Client: The target is the glycine betaine monooxygenase reductase subunit (bmoB) of Chromohalobacter israelensis: MTQNFFNPVTTQTWTNGRHNVRCVKVIQETWDVRTFCFMADQPVLFFFKPGQFVTLELEIDGEAVMRSYTISSSPSVPYSFSITVKRLPDGRVSNWLHENLQVGSELVVHGPVGDFNVIDYPADKVLMLSGGVGVTPLMSMTRWFFDTNANVDLQFVHSARTPRDIIFHRELEHIFSRIPDFRLHIVCERGDESGEPWAGFRGYLAQAMLELMVPDYLEREIFCCGPTPYMKAVKQVLKSNGFDMSHYHEESFGATPADVRADVEELAEQAEAEMEAVDTADMLQVEFSNSGKSIRIMPEETVHAAAAKLGLHIPKACGMGICGTCKVKKLAGEVTMEHNGGITEEDEADGYILSCCSTPKSHVAIEF

The starting nanobody is: EVQLVESGGRLVRTGGSLRLSCAASGFTFDYYAMGWFRQAPGKEREVVADISSEGGYTWHADFVKGRFTISRDNAKNTVYLQMNSLKPEDTAVYYCAREDTEYFGEYDHWGQGTQVTVSS

This is the structural model for those sequences.
């Protein structure tokens, strides 16, 4: 039996384009941040410029969705690549990825692309400034510098809300403890509110704090990524102090290349055309009376899925009709409910259903 | 449903002061950066100020710097714009907006706006 080994001499490098990949590892980085690692089914070398991103091609609730994520891994280990995703309470894509993307999941990505990278802007002295999940492109750059023994003087200033929100904390401490010319500074906005003591810098990154941490910051090539107000505040400090902004680089995650955007628009148009061609006579309306929203779904779809498509958040735990967490009151119509003891006869008599295992038999109205 | 409701817009004299409020509901307010925008008749909408989710990072456009101050009260789910030394050029409809937390730099929800008129 012949084994298929990755041959680094003959294996092709990926190029900017459309790629089929499979999730091979999921890492919980913090309580709300996960790293998803991907490989191709056929051997591929995932080289890229540290700081570049990919764009995920997803289908969420029947809709084509495109979202860009920084490649957080280093190209020094090109046999896979990773993205790092912060889950936001109301975030559509980030919640979907956390809930649905697991080892074995397949998806399409576009890339690698992006002008925010350390290869195109070489320098002997670098300052990295990150806020929150903006750490991800800078982590790729840091891993690259570390793995390649780069001859660079690196200062890294990371801002987080609380100590438990520091993404990659243990790895950053490890890397920065091993190299004399590497220095790490972490600023937490609320040092004690996470329940962990914090002896480091507290508050918000300001000029005085930056001067204490990195006295020569005006002499450095600067790479910055974070929420818009964070990046604008950084630029204000730099400009106010006469920094030559040709040495300042930042990343906004909202930019999708025009060719990728055109492909997404075509796919979305094709999906809508296919849905218009579907005879809606078999669809049933589900109304959510408290929100005033409604949707037509196929009889095989659950009431919970209908709510999710409208952005309504019915609690769900087990999803199998056991725990009762998804219980809602039905005001009108009929459903088929396949439960496993998660609802009582008294609740059913009072008009309650388990939304996660209830499918419509007619048009229905839900008190939600 | 995400809702942003601006209030406080009215007629004021040149040199006067005004405080706008934006009440937010339907989302976890302290996870989102917020912005104030304005649009004068016949002009494009422009950013006036923005503020980070915890309120520690603020930015103000040069044309309002020193005169306007953005702030927020996360306990009240409200973002504010304190406007001092008002000029006739500040006459516009002012909008509150929420930054898209999936990707920086885009605003995904907007209020209906509140009219500010500065008389000479």

Consultant: All the structures and binding effects we discuss are computed predictions, and none is measured.

Client: Numbering each chain sequentially, the first step makes A33S, S53W, T101S and Y103H in the binder. What happens?

Consultant: Beforehand, Ala33 rests on target Pro229, Ser53 has no stable partner, Thr101 grazes target Leu88, and Tyr103 lies against target Arg67, Ser68, Tyr69 and Phe253. The variant is predicted to bind far more tightly and becomes the baseline.

Trp53 hydrogen-bonds to target Glu189 and touches target Pro227. His103 keeps the tyrosine's hydrogen bond to the target's Ser68 backbone and adds one to its Arg67. The two serines sit against target Pro229 and Leu88. The added polar contacts and larger ring at 53 may help, but no substitution can be credited individually.

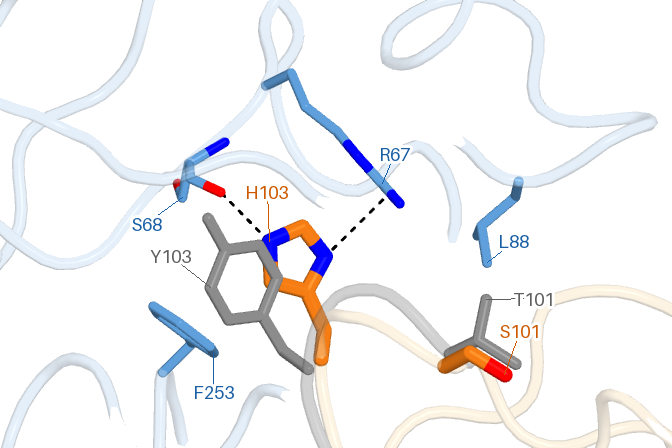
Y103H and T101S near target Arg67, Ser68, Leu88 and Phe253, with the old binder overlaid on the new pose, old side chains gray, new ones orange and target residues blue. The close-ups each come from a single predicted structure, whose polar contacts are dashed; some don't hold up in repeat predictions, and the text doesn't count them.

Client: What about Y31W with G35S?

Consultant: Tyr31 touches target Pro89, while Gly35 makes no lasting target contact. Predicted binding is about the same, so the baseline stays. The binder's Trp31 keeps that contact and reaches the target's own Trp31, but binder Trp53 loses target Glu189 and Pro227. Gains and losses may cancel.

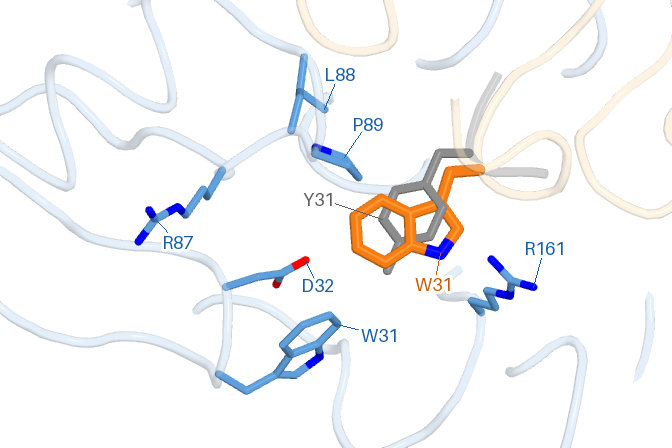
Y31W beside target Trp31, Pro89 and Arg161.

Client: And G35S with F104Y?

Consultant: Binder Phe104, unlike Gly35, lies against the target, at Val133, Cys225, Gly226 and Pro227. This step leaves predicted binding essentially unchanged and is not kept. Tyr104 hydrogen-bonds to the target's Val133 backbone but no longer touches its Cys225, possibly an even trade.

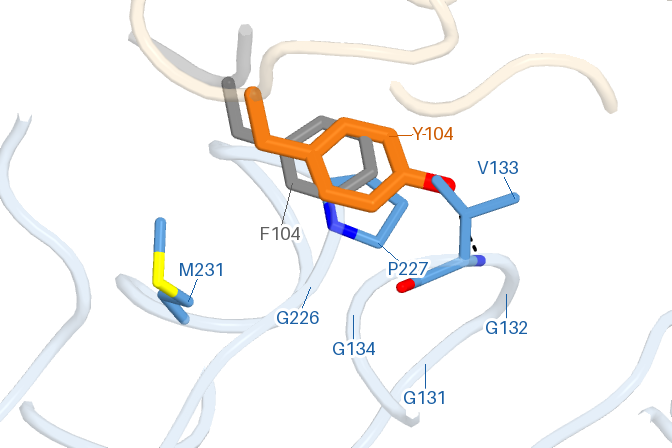
F104Y among target Val133, Gly226 and Pro227.

Client: Suppose G35S comes with S52N and E106Q.

Consultant: Ser52 rests on target Pro229, and Glu106 only brushes target Phe253 and Ile322. The design is expected to bind about as tightly as the baseline, which stands. Asn52 keeps the proline contact, and Gln106 lies on target Phe253 and hydrogen-bonds to its backbone. That bond may merely replace one with water.

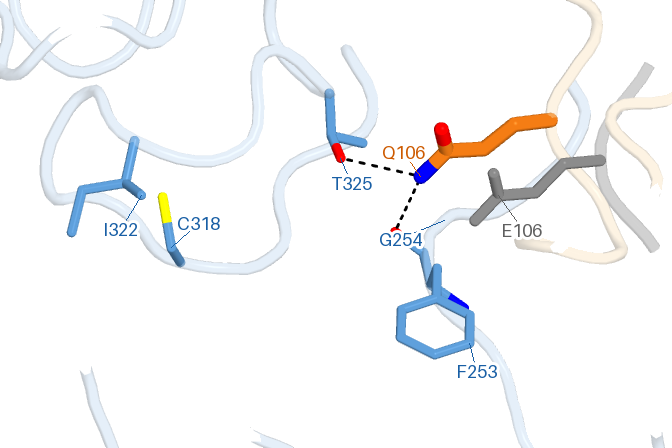
E106Q near target Phe253, Gly254 and Ile322.

Client: What does H103I do alone?

Consultant: His103 hydrogen-bonds to the target's Arg67 and Ser68 backbone and leans on its Phe253. With isoleucine, the nanobody is predicted to bind far more weakly, so histidine stays. Ile103 touches target Arg67, Gly254 and Ala255, but both hydrogen bonds vanish, and neighboring binder Glu102 loses its bond to target Tyr69. The site probably suits a flat, polar ring better than a branched hydrocarbon.

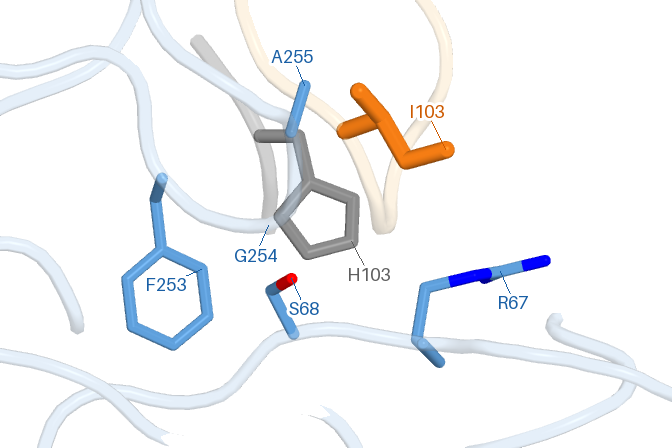
H103I with target Arg67, Ser68, Phe253, Gly254 and Ala255.

Client: And G35S by itself?

Consultant: Gly35 has no steady partner on the target. The variant is predicted to bind more tightly, and Ser35 joins the baseline. Serine has no such partner either, so contacts don't explain the gain. It might steady the base of the first binding loop, although the earlier combinations containing it show no net benefit.

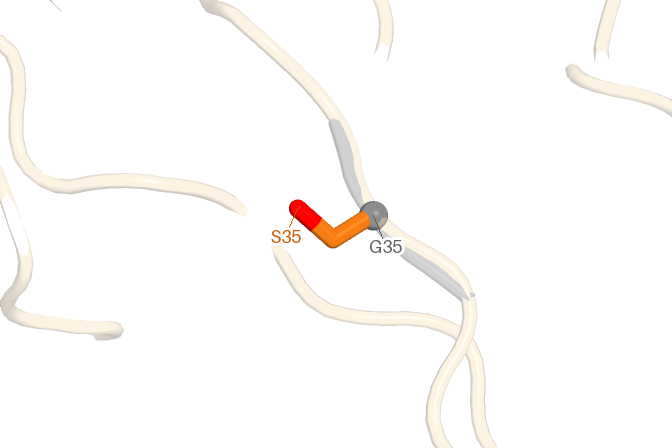
G35S with the old binder overlaid on the new pose and no target residue close enough to draw.

Client: From there, how do S52N and S101H fare?

Consultant: The two serines touch target Pro229 and Leu88, respectively. The pair is predicted to bind more weakly and is dropped. Both contacts survive, and His101 adds a hydrogen bond to the target's Lys86 backbone, but binder His103 loses its bond to target Arg67. A bulkier residue at 101 may disturb its loop neighbors, though Asn52 could contribute.

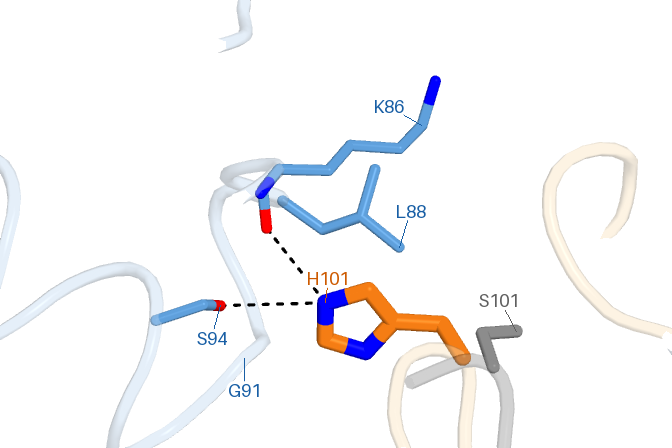
S101H beside target Lys86, Leu88 and Ser94.

Client: What if S52N is paired with G55S?

Consultant: Ser52 sits on target Pro229, and Gly55 has no consistent target contact. Here the prediction is for much weaker binding, and the baseline holds. Asn52 still touches the proline and Ser55 gains no partner, so the contacts offer no explanation. Glycine may allow a turn that this version of the loop needs, but the two substitutions aren't separated.

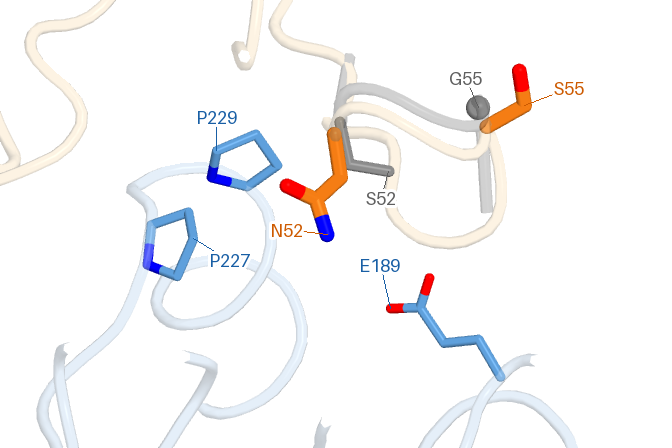
S52N and G55S near target Glu189, Pro227 and Pro229.

Client: How about F27R and F104W?

Consultant: Phe27 leans on target Asp90, and Phe104 covers target Val133 and Cys225 through Pro227. This design is predicted to bind more weakly and is set aside. Trp104 extends to target Gly134 and Phe253, but Arg27 finds no stable partner, despite the acidic residue that phenylalanine touched. The binder's contacts around target Asp90 rearrange, which may be the cost, though either substitution could be responsible.

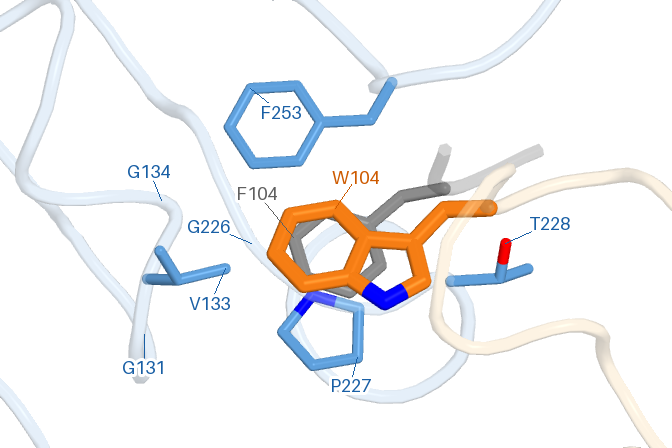
F104W among target Val133, Gly134, Pro227 and Phe253.

Client: What comes of Y31F with E54D?

Consultant: Tyr31 rests on target Pro89, and Glu54 forms a salt bridge with target Arg190. The result is predicted to bind more tightly, so both substitutions enter the baseline. Phe31 keeps the proline contact, and its backbone hydrogen-bonds to target Arg161. Asp54 gives up the salt bridge, instead lying against target Arg190 and Tyr204 and hydrogen-bonding to the latter. The shorter acid may fit more snugly despite the like charge of nearby target Glu189, but its share of the gain is uncertain.

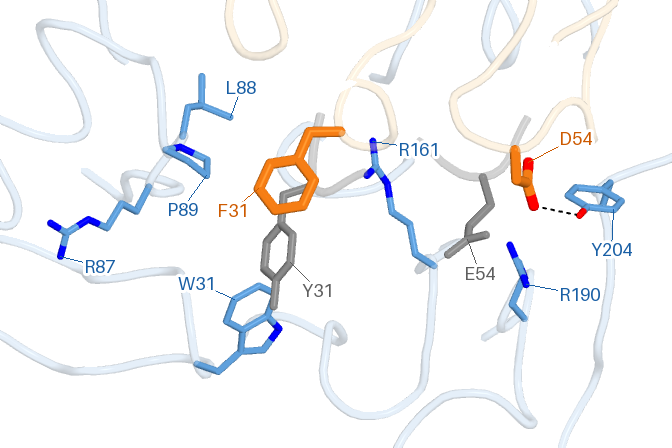
Y31F and E54D with target Pro89, Arg161, Arg190 and Tyr204.

Client: Now take F31Y, S52N and G55S together.

Consultant: Phe31 contacts target Pro89 and Arg161, Ser52 touches target Pro229, and Gly55 has no regular partner. Predicted binding hardly moves, and the baseline is retained. The new residues show the same contacts as the old. The pair S52N and G55S, so costly earlier, is tolerated here, perhaps because binder Asp54 changes the loop's preferred shape.

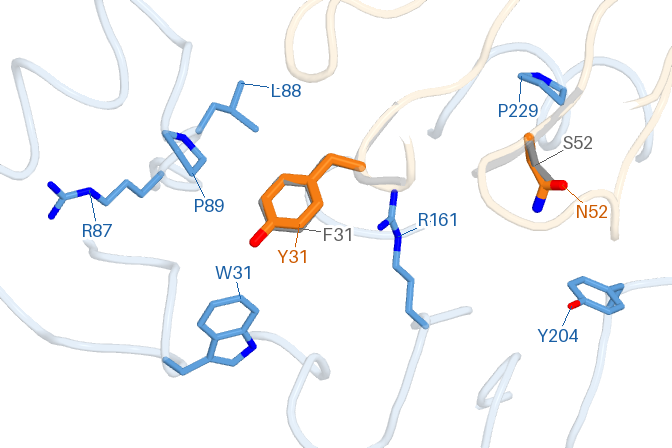
F31Y and S52N near target Pro89, Arg161 and Pro229.

Client: And F31Y, S52R and D54E?

Consultant: Phe31 and Ser52 start with those same contacts, while Asp54 meets target Arg190 and Tyr204. The variant is predicted to bind far more weakly and is discarded. Its placement on the target is too uncertain to describe contacts. Since Tyr31 and Glu54 restore the previous baseline, Arg52 is the likely cause. A long, positive side chain may not fit where serine meets target Pro229.

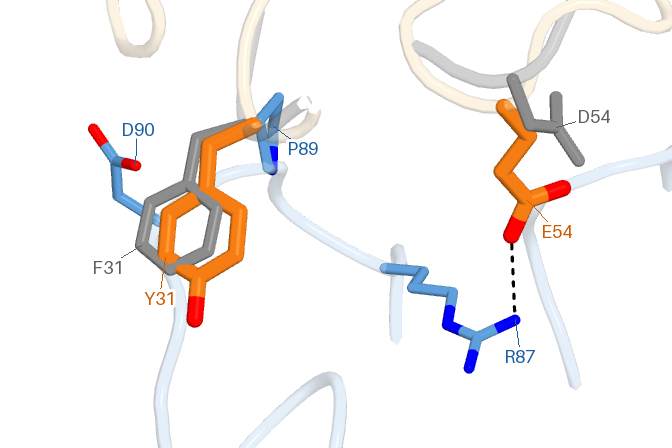
D54E and F31Y with target Arg87, Pro89 and Asp90, the old binder overlaid on the new pose.

Client: What does E106T change?

Consultant: In this baseline, Glu106 makes no persistent target contact. The step makes no appreciable difference to predicted binding, so glutamate remains. Thr106 touches target Phe253, as glutamine did, suggesting that this contact adds little.

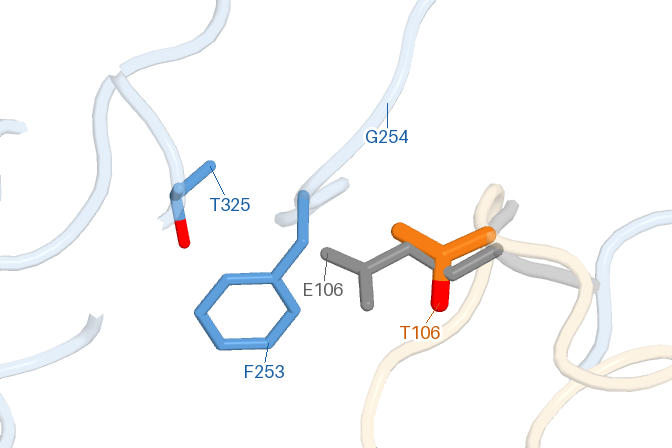
E106T beside target Phe253, Gly254 and Thr325.

Client: And F31Y with G55T?

Consultant: Phe31 engages target Pro89 and Arg161, while Gly55 has no settled contact. This variant is predicted to bind more weakly and is not adopted. Tyr31 preserves both contacts and Thr55 gains none, but binder Asp54 no longer rests on target Arg190. Branched threonine may distort the turn, although its effect isn't isolated.

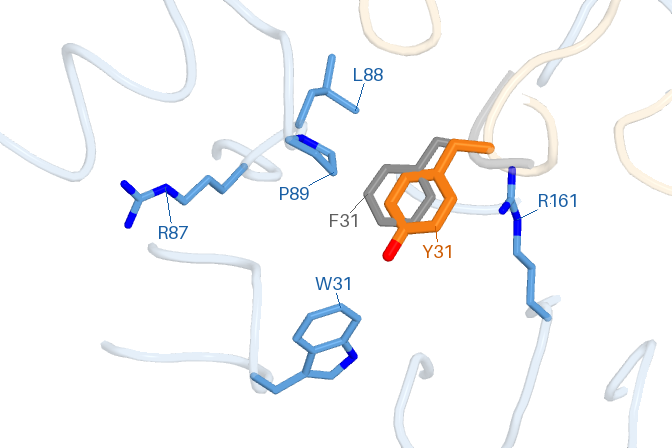
F31Y near target Trp31, Pro89 and Arg161.

Client: Which design comes out best overall?

Consultant: The one carrying Y31F, A33S, G35S, S53W, E54D, T101S and Y103H. It is predicted to bind far more tightly than the starting nanobody, with a confidently modelled interface: EVQLVESGGRLVRTGGSLRLSCAASGFTFDFYSMSWFRQAPGKEREVVADISWDGGYTWHADFVKGRFTISRDNAKNTVYLQMNSLKPEDTAVYYCAREDSEHFGEYDHWGQGTQVTVSS

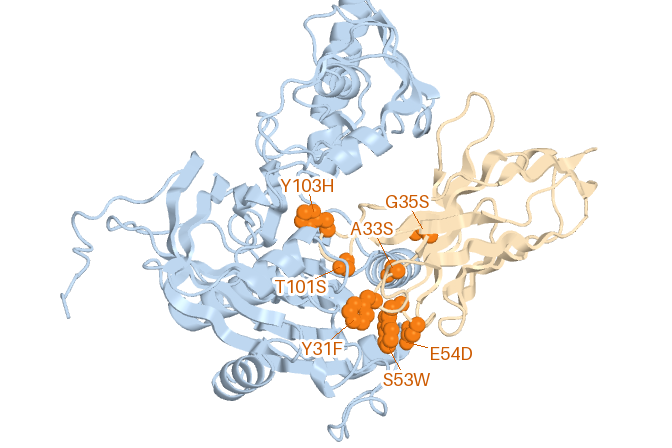
The whole final complex, with the target pale blue, the binder pale orange and side chains that differ from the start as orange spheres.

Client: So what does this target want from a binder?

Consultant: In the binder's third loop, the predictions favor a polar ring at 103 against target Arg67 and Ser68, an aromatic at 104 over target Val133 and Pro227, and a small residue at 101. Binder Asp100 and Glu102 pair with target Arg67, Arg98 with target Asp90, and Glu99 hydrogen-bonds to target Thr228, though no step varies them.

Elsewhere they favor binder aromatics at 27, 31 and 32 around target Pro89 and Asp90, serines at 33 and 52 against target Pro229, and serine at 35, away from direct contact. Binder Trp53 and Asp54 suit the target's Glu189, Arg190 and Tyr204 patch, although each arrives alongside other substitutions. The unchanged binder Tyr57 covers target Tyr204 and Tyr230, while binder Asp50 and Trp59 meet target Lys232.

The predictions argue against isoleucine at binder position 103 and arginine at 52. Less certainly, they disfavor replacing Gly55, and the combinations S52N with S101H and F27R with F104W. Extra contacts from position 106 bring no predicted gain.